# Design review: a minibinder for a NUDIX domain-containing protein

The surface this binder covers is a stretch of β-strands flanked by helices, on a NUDIX domain-containing protein from Bacilli. It mixes aromatic and aliphatic side chains with polar and charged ones. The binder is a helical miniprotein of 63 residues. All structures and binding outcomes here are computed predictions, and none has been measured in an assay.

Target sequence: MIRNRGAVVIIDGRKILLIKRVKKHEEYFVFPGGGIESGETPEEAAIREAKEELGVAVELKGCLSFINLNGMQYYFHAEITAGRIGEGKAAEFQDPCRGTYEPVWISIEEFPSIDIRPQEVAGKVQSLLELSLPEEGTLE

Starting binder: QPLSLMDQLRRAVAKGVEGSIEFFRYQAEDLFSHFTPEEVRLMLQEAGLTDEAEIERIIAAVQ

Predicted structure:
Amino acid sequence: MIRNRGAVVIIDGRKILLIKRVKKHEEYFVFPGGGIESGETPEEAAIREAKEELGVAVELKGCLSFINLNGMQYYFHAEITAGRIGEGKAAEFQDPCRGTYEPVWISIEEFPSIDIRPQEVAGKVQSLLELSLPEEGTLE
Amino acid sequence: QPLSLMDQLRRAVAKGVEGSIEFFRYQAEDLFSHFTPEEVRLMLQEAGLTDEAEIERIIAAVQ
Repeated sequence: MIRNRGAVVIIDGRKILLIKRVKKHEEYFVFPGGGIESGETPEEAAIREAKEELGVAVELKGCLSFINLNGMQYYFHAEITAGRIGEGKAAEFQDPCRGTYEPVWISIEEFPSIDIRPQEVAGKVQSLLELSLPEEGTLE
Repeated sequence: QPLSLMDQLRRAVAKGVEGSIEFFRYQAEDLFSHFTPEEVRLMLQEAGLTDEAEIERIIAAVQ
């Protein structure tokens, strides 16, 4: 089934906020987001999913990536404007029927060693952050 | 109601090739909004532009 999705890329220094998923024998990481509902723009879906999955309000700064992966998927660069990650952690840990998902901050140095999906977006995020970082013994 | 990204692009496409070029250049003002040629093509097709020559002209102009 084709499913269009809206997701957010939330950046703090060299770290990206991801959702850790554990299904059966598989552990992987995804960007916070989900399916676009009827009558909803991709932007509205990304904002709604940030509230549902992370407990935060976000401002979208631009579209970082747009891909076709069983539907059109939108990845928006976003900044948290209200709320704190983990204040709603009880929803994820106290409701086992929702499956296992956990917001985690992951540094871009760890990206090659973990399964982030989709890899195309993860690679783009890593490259963009390396270009925007302060020079620390590298060319400025 | 703020316009979605795709509604903005559809309006830009309706203005012709230069409108689409302006759209993508405006998006690139955010340092993390950097579209690949494949992404530009997909966005234009989703916005209803099917003329391959125009798509290629836009891609070339925004690289």

At the start, binder Ser4, Leu5 and Met6 meet target Thr41, Glu43, Cys63 and Tyr74. The binder's central loop, Asp30 to Phe35, reaches both the target's strands and its helix bearing Lys124 and Leu128. The binder's third helix lies along target Ser65 to Asn68 and Met72. Each mutant is compared with its parent, the best design up to that point.

## The central loop

With H34Q in place, the binder is predicted to fall far short of the parent. Binder His34 rests against target Leu128 and hydrogen-bonds through its backbone to target Lys124. The mutant cannot be placed reliably on the target. Glutamine keeps the same backbone, so the missing ring is a plausible cause.

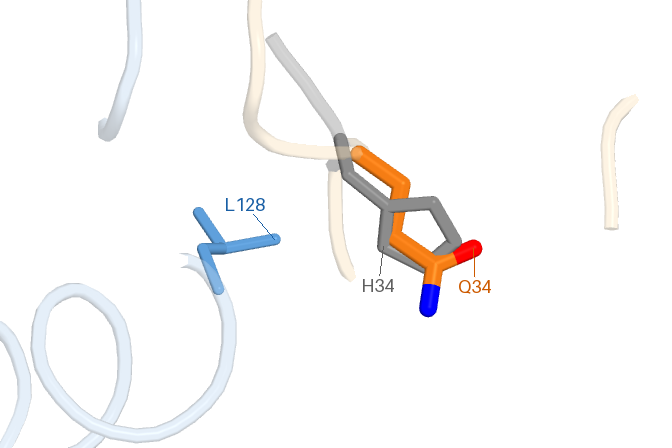
H34Q overlaid on the parent's pose near target Leu128, with the old side chain gray, the new one orange and the target blue. In every panel, a dashed line is a polar contact in that particular model; the text goes by what most predictions agree on, which may be fewer bonds.

The F32Y change sharply hurts predicted binding. Binder Phe32 sits in a largely hydrophobic patch formed by target Ile11, Leu64, His77, Leu128 and Leu129, while the mutant has no dependable pose. The added hydroxyl may be hard to accommodate with the rest of the loop as it stands.

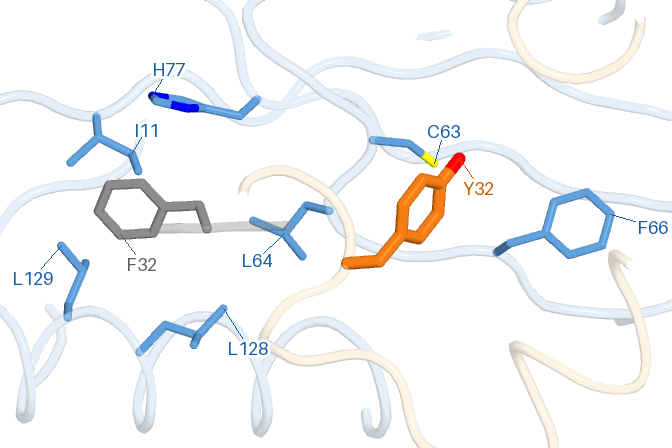
F32Y overlaid on the parent's pose, among target Ile11, Leu64, His77, Leu128 and Leu129.

Computed affinity following V17P, D30Y and F32Y turns out far lower. In the parent, binder Asp30 lies against target Lys61 and His77 and hydrogen-bonds to the histidine, while binder Val17 makes no lasting target contact. The mutant's placement is uncertain. Proline could disturb the binder's second helix, but its effect cannot be separated from the loop changes.

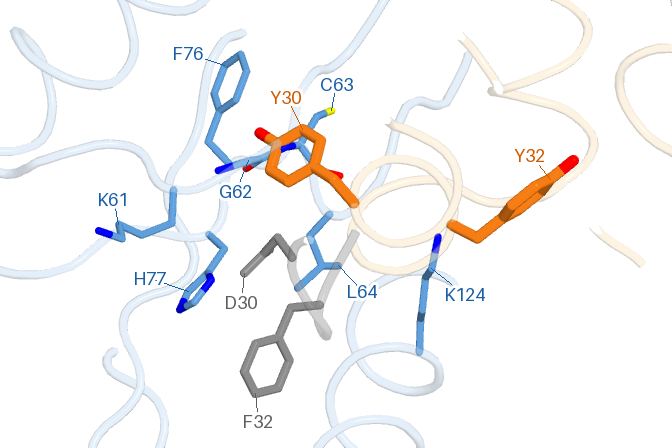
F32Y and D30Y superimposed on the parent's pose, with target Lys61, Gly62, Leu64 and His77.

## Across the binding face

Variant S4H, D30W and L42V shows decreased modelled affinity relative to the parent. Binder Ser4 originally touches target Thr41, and binder Leu42 fits against target Phe66, Ile67, Asn68 and Met72. Valine is shorter and less suited to a helix, so it may fill that site poorly. The Asp30 side chain is replaced as well, and without a trustworthy pose the cause stays open.

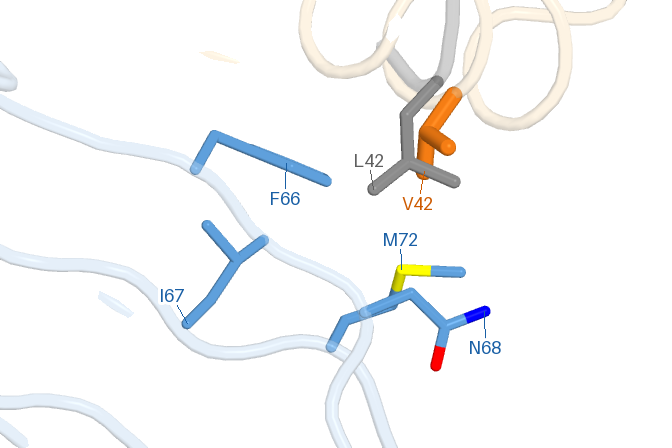
L42V beside target Phe66, Ile67, Asn68 and Met72.

With M6F, F35Y and E46Q in place, the binder is expected to underperform the parent by a wide margin. In the parent, binder Met6 contacts target Tyr74, binder Phe35 contacts target Cys63, and binder Glu46 lies against target Phe66 and Met72. The new contacts cannot be assigned, so added bulk and lost charge both remain possible explanations.

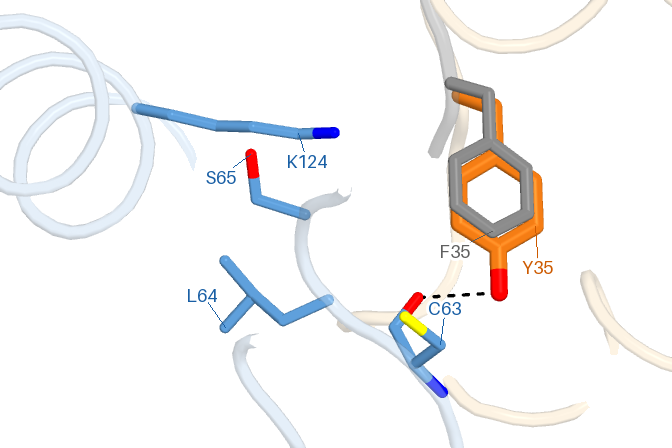
F35Y beside target Cys63, Leu64, Ser65 and Lys124.

Together, the D30W, F32W and E39A changes greatly hurt predicted binding. Binder Glu39 hydrogen-bonds to target Ser65 and forms a salt bridge with target Lys124, although it also sits near the like charge of target Glu120. Alanine's side chain can make neither bond, and the tryptophans may crowd the loop. No reliable pose emerges to distinguish these effects.

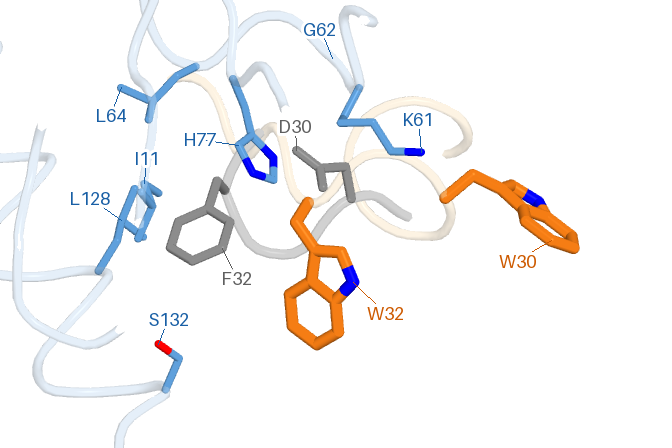
F32W and D30W laid over the parent's pose, with target Ile11, Lys61, Leu64, His77 and Leu128.

## The loop and its neighbours along the strands

Predicted affinity following F35L turns out far higher. Where binder Phe35 touched target Cys63, leucine touches both Cys63 and Ser65. Nearby, binder Ser33 gains contact with target Gly62, and binder Phe32 gives up target Leu64. A smaller, still hydrophobic side chain probably lets the loop settle more comfortably along the strand. F35L is carried forward, and this mutant becomes the parent.

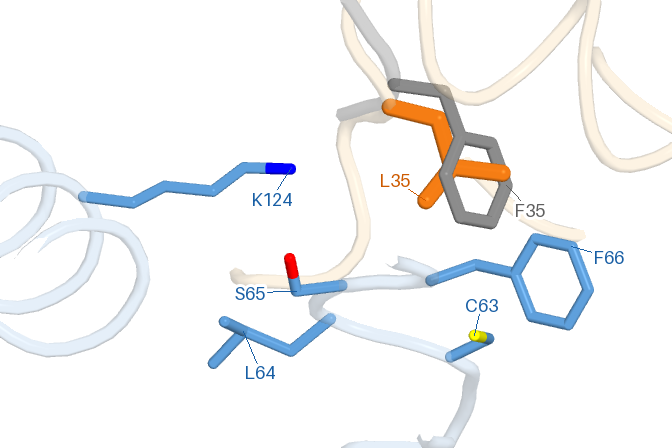
F35L beside target Cys63, Leu64, Ser65, Phe66 and Lys124.

Variant Q1R, D30H and M43L has greatly decreased computed affinity relative to this parent. Binder Arg1 gains a salt bridge to target Glu44, and binder Leu43 keeps methionine's contact with target Phe66. Binder His30, however, loses aspartate's hold on target Lys61 and His77. Binder Phe32, Ser33 and Leu35 also part from target Leu129, Gly62 and Cys63, respectively. The loosened loop seems to outweigh the new salt bridge, though no change is isolated.

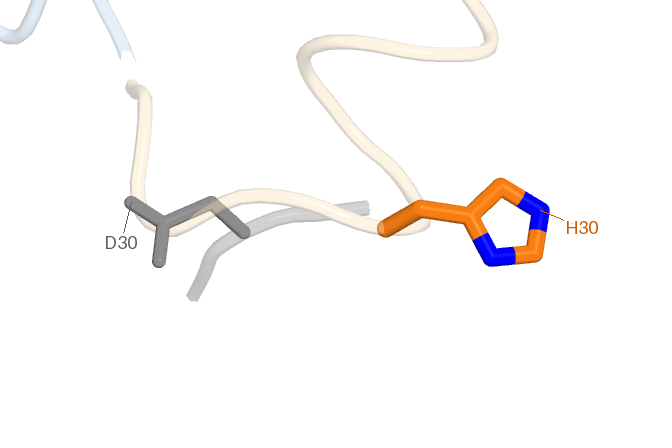
D30H with the parent laid onto the mutant's pose, and no target residue close enough to draw.

With H34Q in place alongside Leu35, the binder performs far below the parent in the prediction. The parent's His34 has its backbone hydrogen bond to target Lys124, whereas the mutant finds no convincing placement. The same result in both backgrounds suggests that histidine helps position this part of the loop.

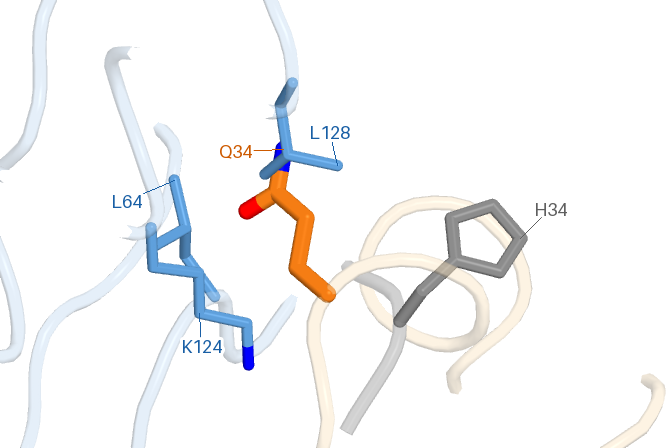
H34Q overlaid on the parent's pose, with target Leu64, Lys124 and Leu128.

The D30Y change alone severely hurts modelled binding. Binder Tyr30 makes no steady contact to replace those of aspartate with target Lys61 and His77. Binder Phe32 regains target Leu64 but loses Leu129, and binder Ser33 and Leu35 lose target Gly62 and Cys63, respectively. In this version of the loop, aspartate appears to keep its neighbours seated.

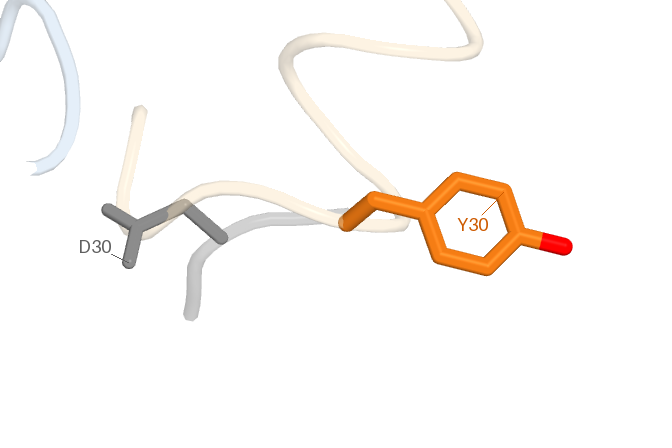
D30Y with the parent superimposed on the mutant's pose, and no target residue within drawing range.

## The third helix and the central loop

Expected affinity following E39K, L42F and E46Q turns out much lower. The parent's Glu39 bonds to target Ser65, Lys124 and the backbone of Phe66, so lysine would put a positive charge beside its former salt-bridge partner. Phenylalanine may also be too bulky for the site of binder Leu42, and binder position 46 loses its charge. The mutant's pose is unresolved, leaving each change's share unknown.

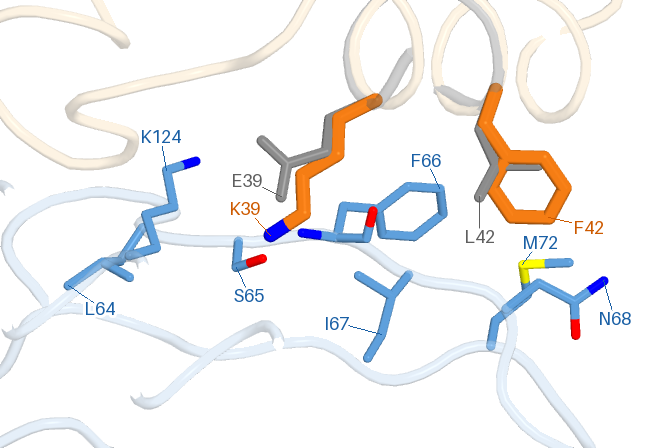
E39K and L42F laid over the parent's pose, with target Ser65, Phe66, Ile67, Asn68, Met72 and Lys124.

Variant E29K, D30Y and L35F shows a large drop in predicted affinity from the parent. Binder position 29 has no lasting target contact before or after, and Tyr30 loses those of aspartate. The restored binder Phe35 touches target Cys63 and Ser65 as leucine does, but binder Phe32 comes away from target Ile11, His77 and Leu129. That retreat may explain the drop, and both D30Y and Phe35 have been unfavorable separately.

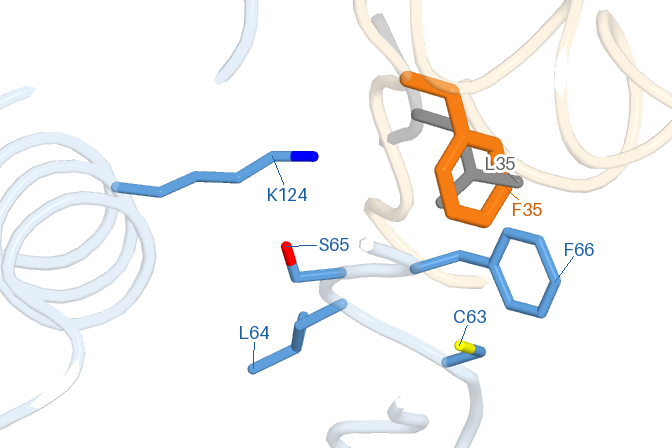
L35F beside target Cys63, Leu64, Ser65, Phe66 and Lys124.

With D30Y, F32Y and A60K in place, the binder is computed to trail the parent by a long way. Binder Tyr30 has no stable partner, and binder Tyr32 only grazes target Leu64 instead of filling the hydrophobic patch. Binder Leu31 picks up target Lys61, while binder Ser33 and Leu35 lose target Gly62 and Cys63, suggesting a displaced loop. Position 60, in the binder's fourth helix, makes no steady target contact as either residue.

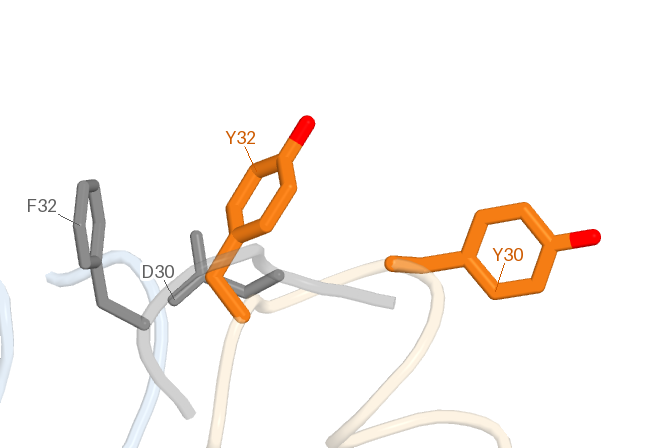
F32Y and D30Y with the parent laid onto the mutant's pose, and no target residue near enough to show.

The L42S change strongly hurts predicted binding. Binder Leu42 spans target Phe66, Ile67, Asn68 and Met72, and with serine there the binder has no well-defined placement. A small polar side chain probably cannot replace that hydrophobic packing. Here the loss traces to position 42 alone.

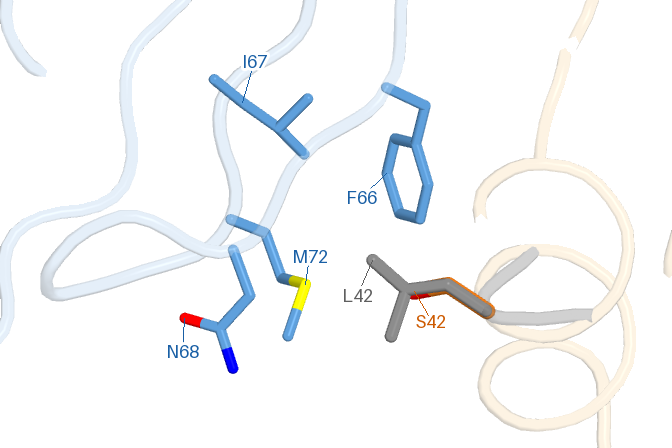
L42S overlaid on the parent's pose, with target Phe66, Ile67, Asn68 and Met72.

Modelled affinity following F32Y, now on the Leu35 parent, turns out far lower. Binder Phe32 lies among target Ile11, His77, Leu128 and Leu129, but the mutant's contacts cannot be determined. Leucine at binder position 35 is evidently not enough for the loop to accommodate the hydroxyl.

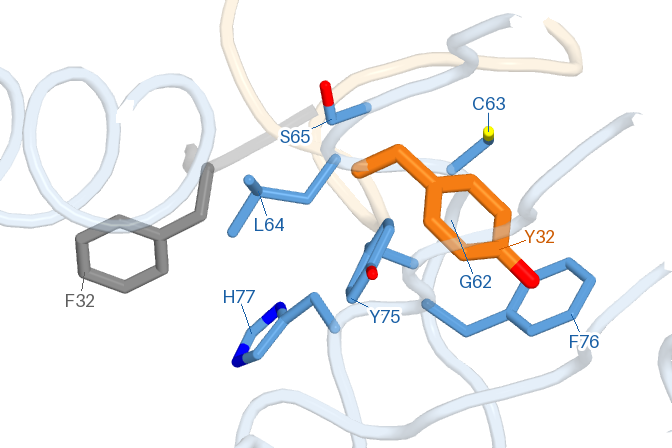
F32Y superimposed on the parent's pose, with target Gly62 to Ser65 and Tyr75 to His77.

Variant D30Y, L31P and F32Y has increased predicted affinity relative to the parent. Binder Tyr30 lies against target Lys61 and Gly62, giving up aspartate's bond to target His77. Binder Tyr32 keeps phenylalanine's contacts with target Ile11, His77, Leu128 and Leu129 and adds Leu64. Binder Ser33 and Leu35 lose target Gly62 and Cys63, so those losses need not be harmful in themselves.

Binder Pro31, like the leucine it replaces, has no steady target contact. Proline restricts the backbone and may shape the loop so that both tyrosines reach the surface. This fits their poor showing with Leu31 and A60K, but L31P is never tested alone. All three changes are kept.

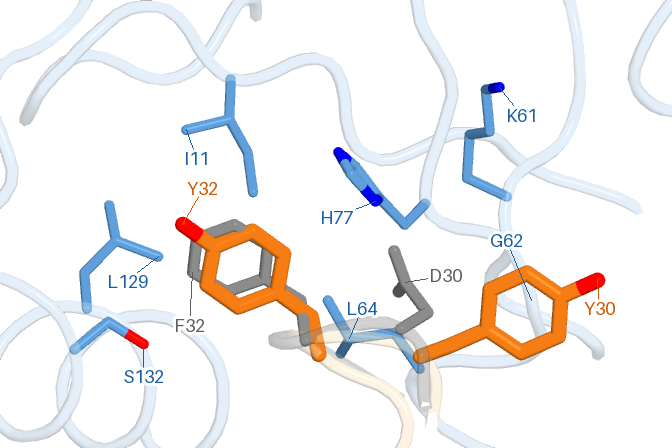
F32Y and D30Y among target Ile11, Lys61, Gly62, Leu64, His77, Leu129 and Ser132.

## The whole interface

The best design carries D30Y, L31P, F32Y and F35L. It is predicted to bind far better than the starting binder, and its interface is modelled with confidence.

Final binder: QPLSLMDQLRRAVAKGVEGSIEFFRYQAEYPYSHLTPEEVRLMLQEAGLTDEAEIERIIAAVQ

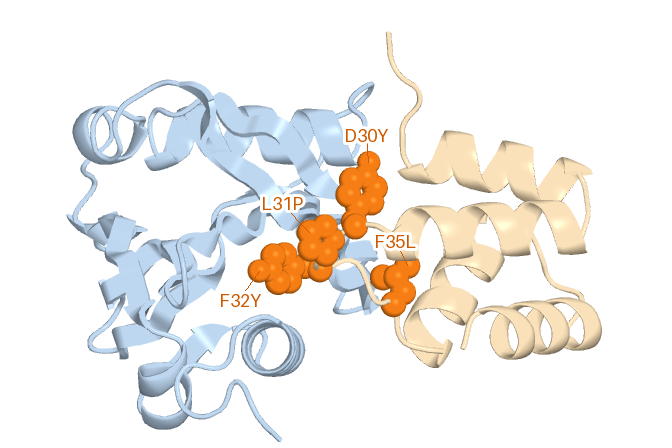
The final complex, with the target pale blue, the binder pale orange and the side chains changed by D30Y, L31P, F32Y and F35L as orange spheres.

The predictions favor an aromatic ring at binder position 32, seated among target Ile11, Leu64, His77, Leu128 and Leu129. Binder positions 30 to 32 are best treated as a unit: Tyr30, Pro31 and Tyr32 together improve on Asp30, Leu31 and Phe32, yet either tyrosine alone is heavily penalized. Further along the binder's loop, histidine is preferred to glutamine at 34. Leucine is preferred to phenylalanine at 35, although it is not among the final design's steady contacts.

On the binder's third helix, the predictions favor a hydrophobic leucine at 42 against target Phe66, Ile67, Asn68 and Met72, and argue against a small polar replacement. An acidic residue at binder position 39 suits target Ser65 and Lys124, though its charge is only removed or reversed alongside other changes. Binder Met43 and Glu46 also cover target Phe66, while binder Gln1, Ser4, Leu5 and Met6 complete the interface, none of them tested individually. The modelled results warn most consistently against changes that pull the ring at binder position 32 off its hydrophobic patch.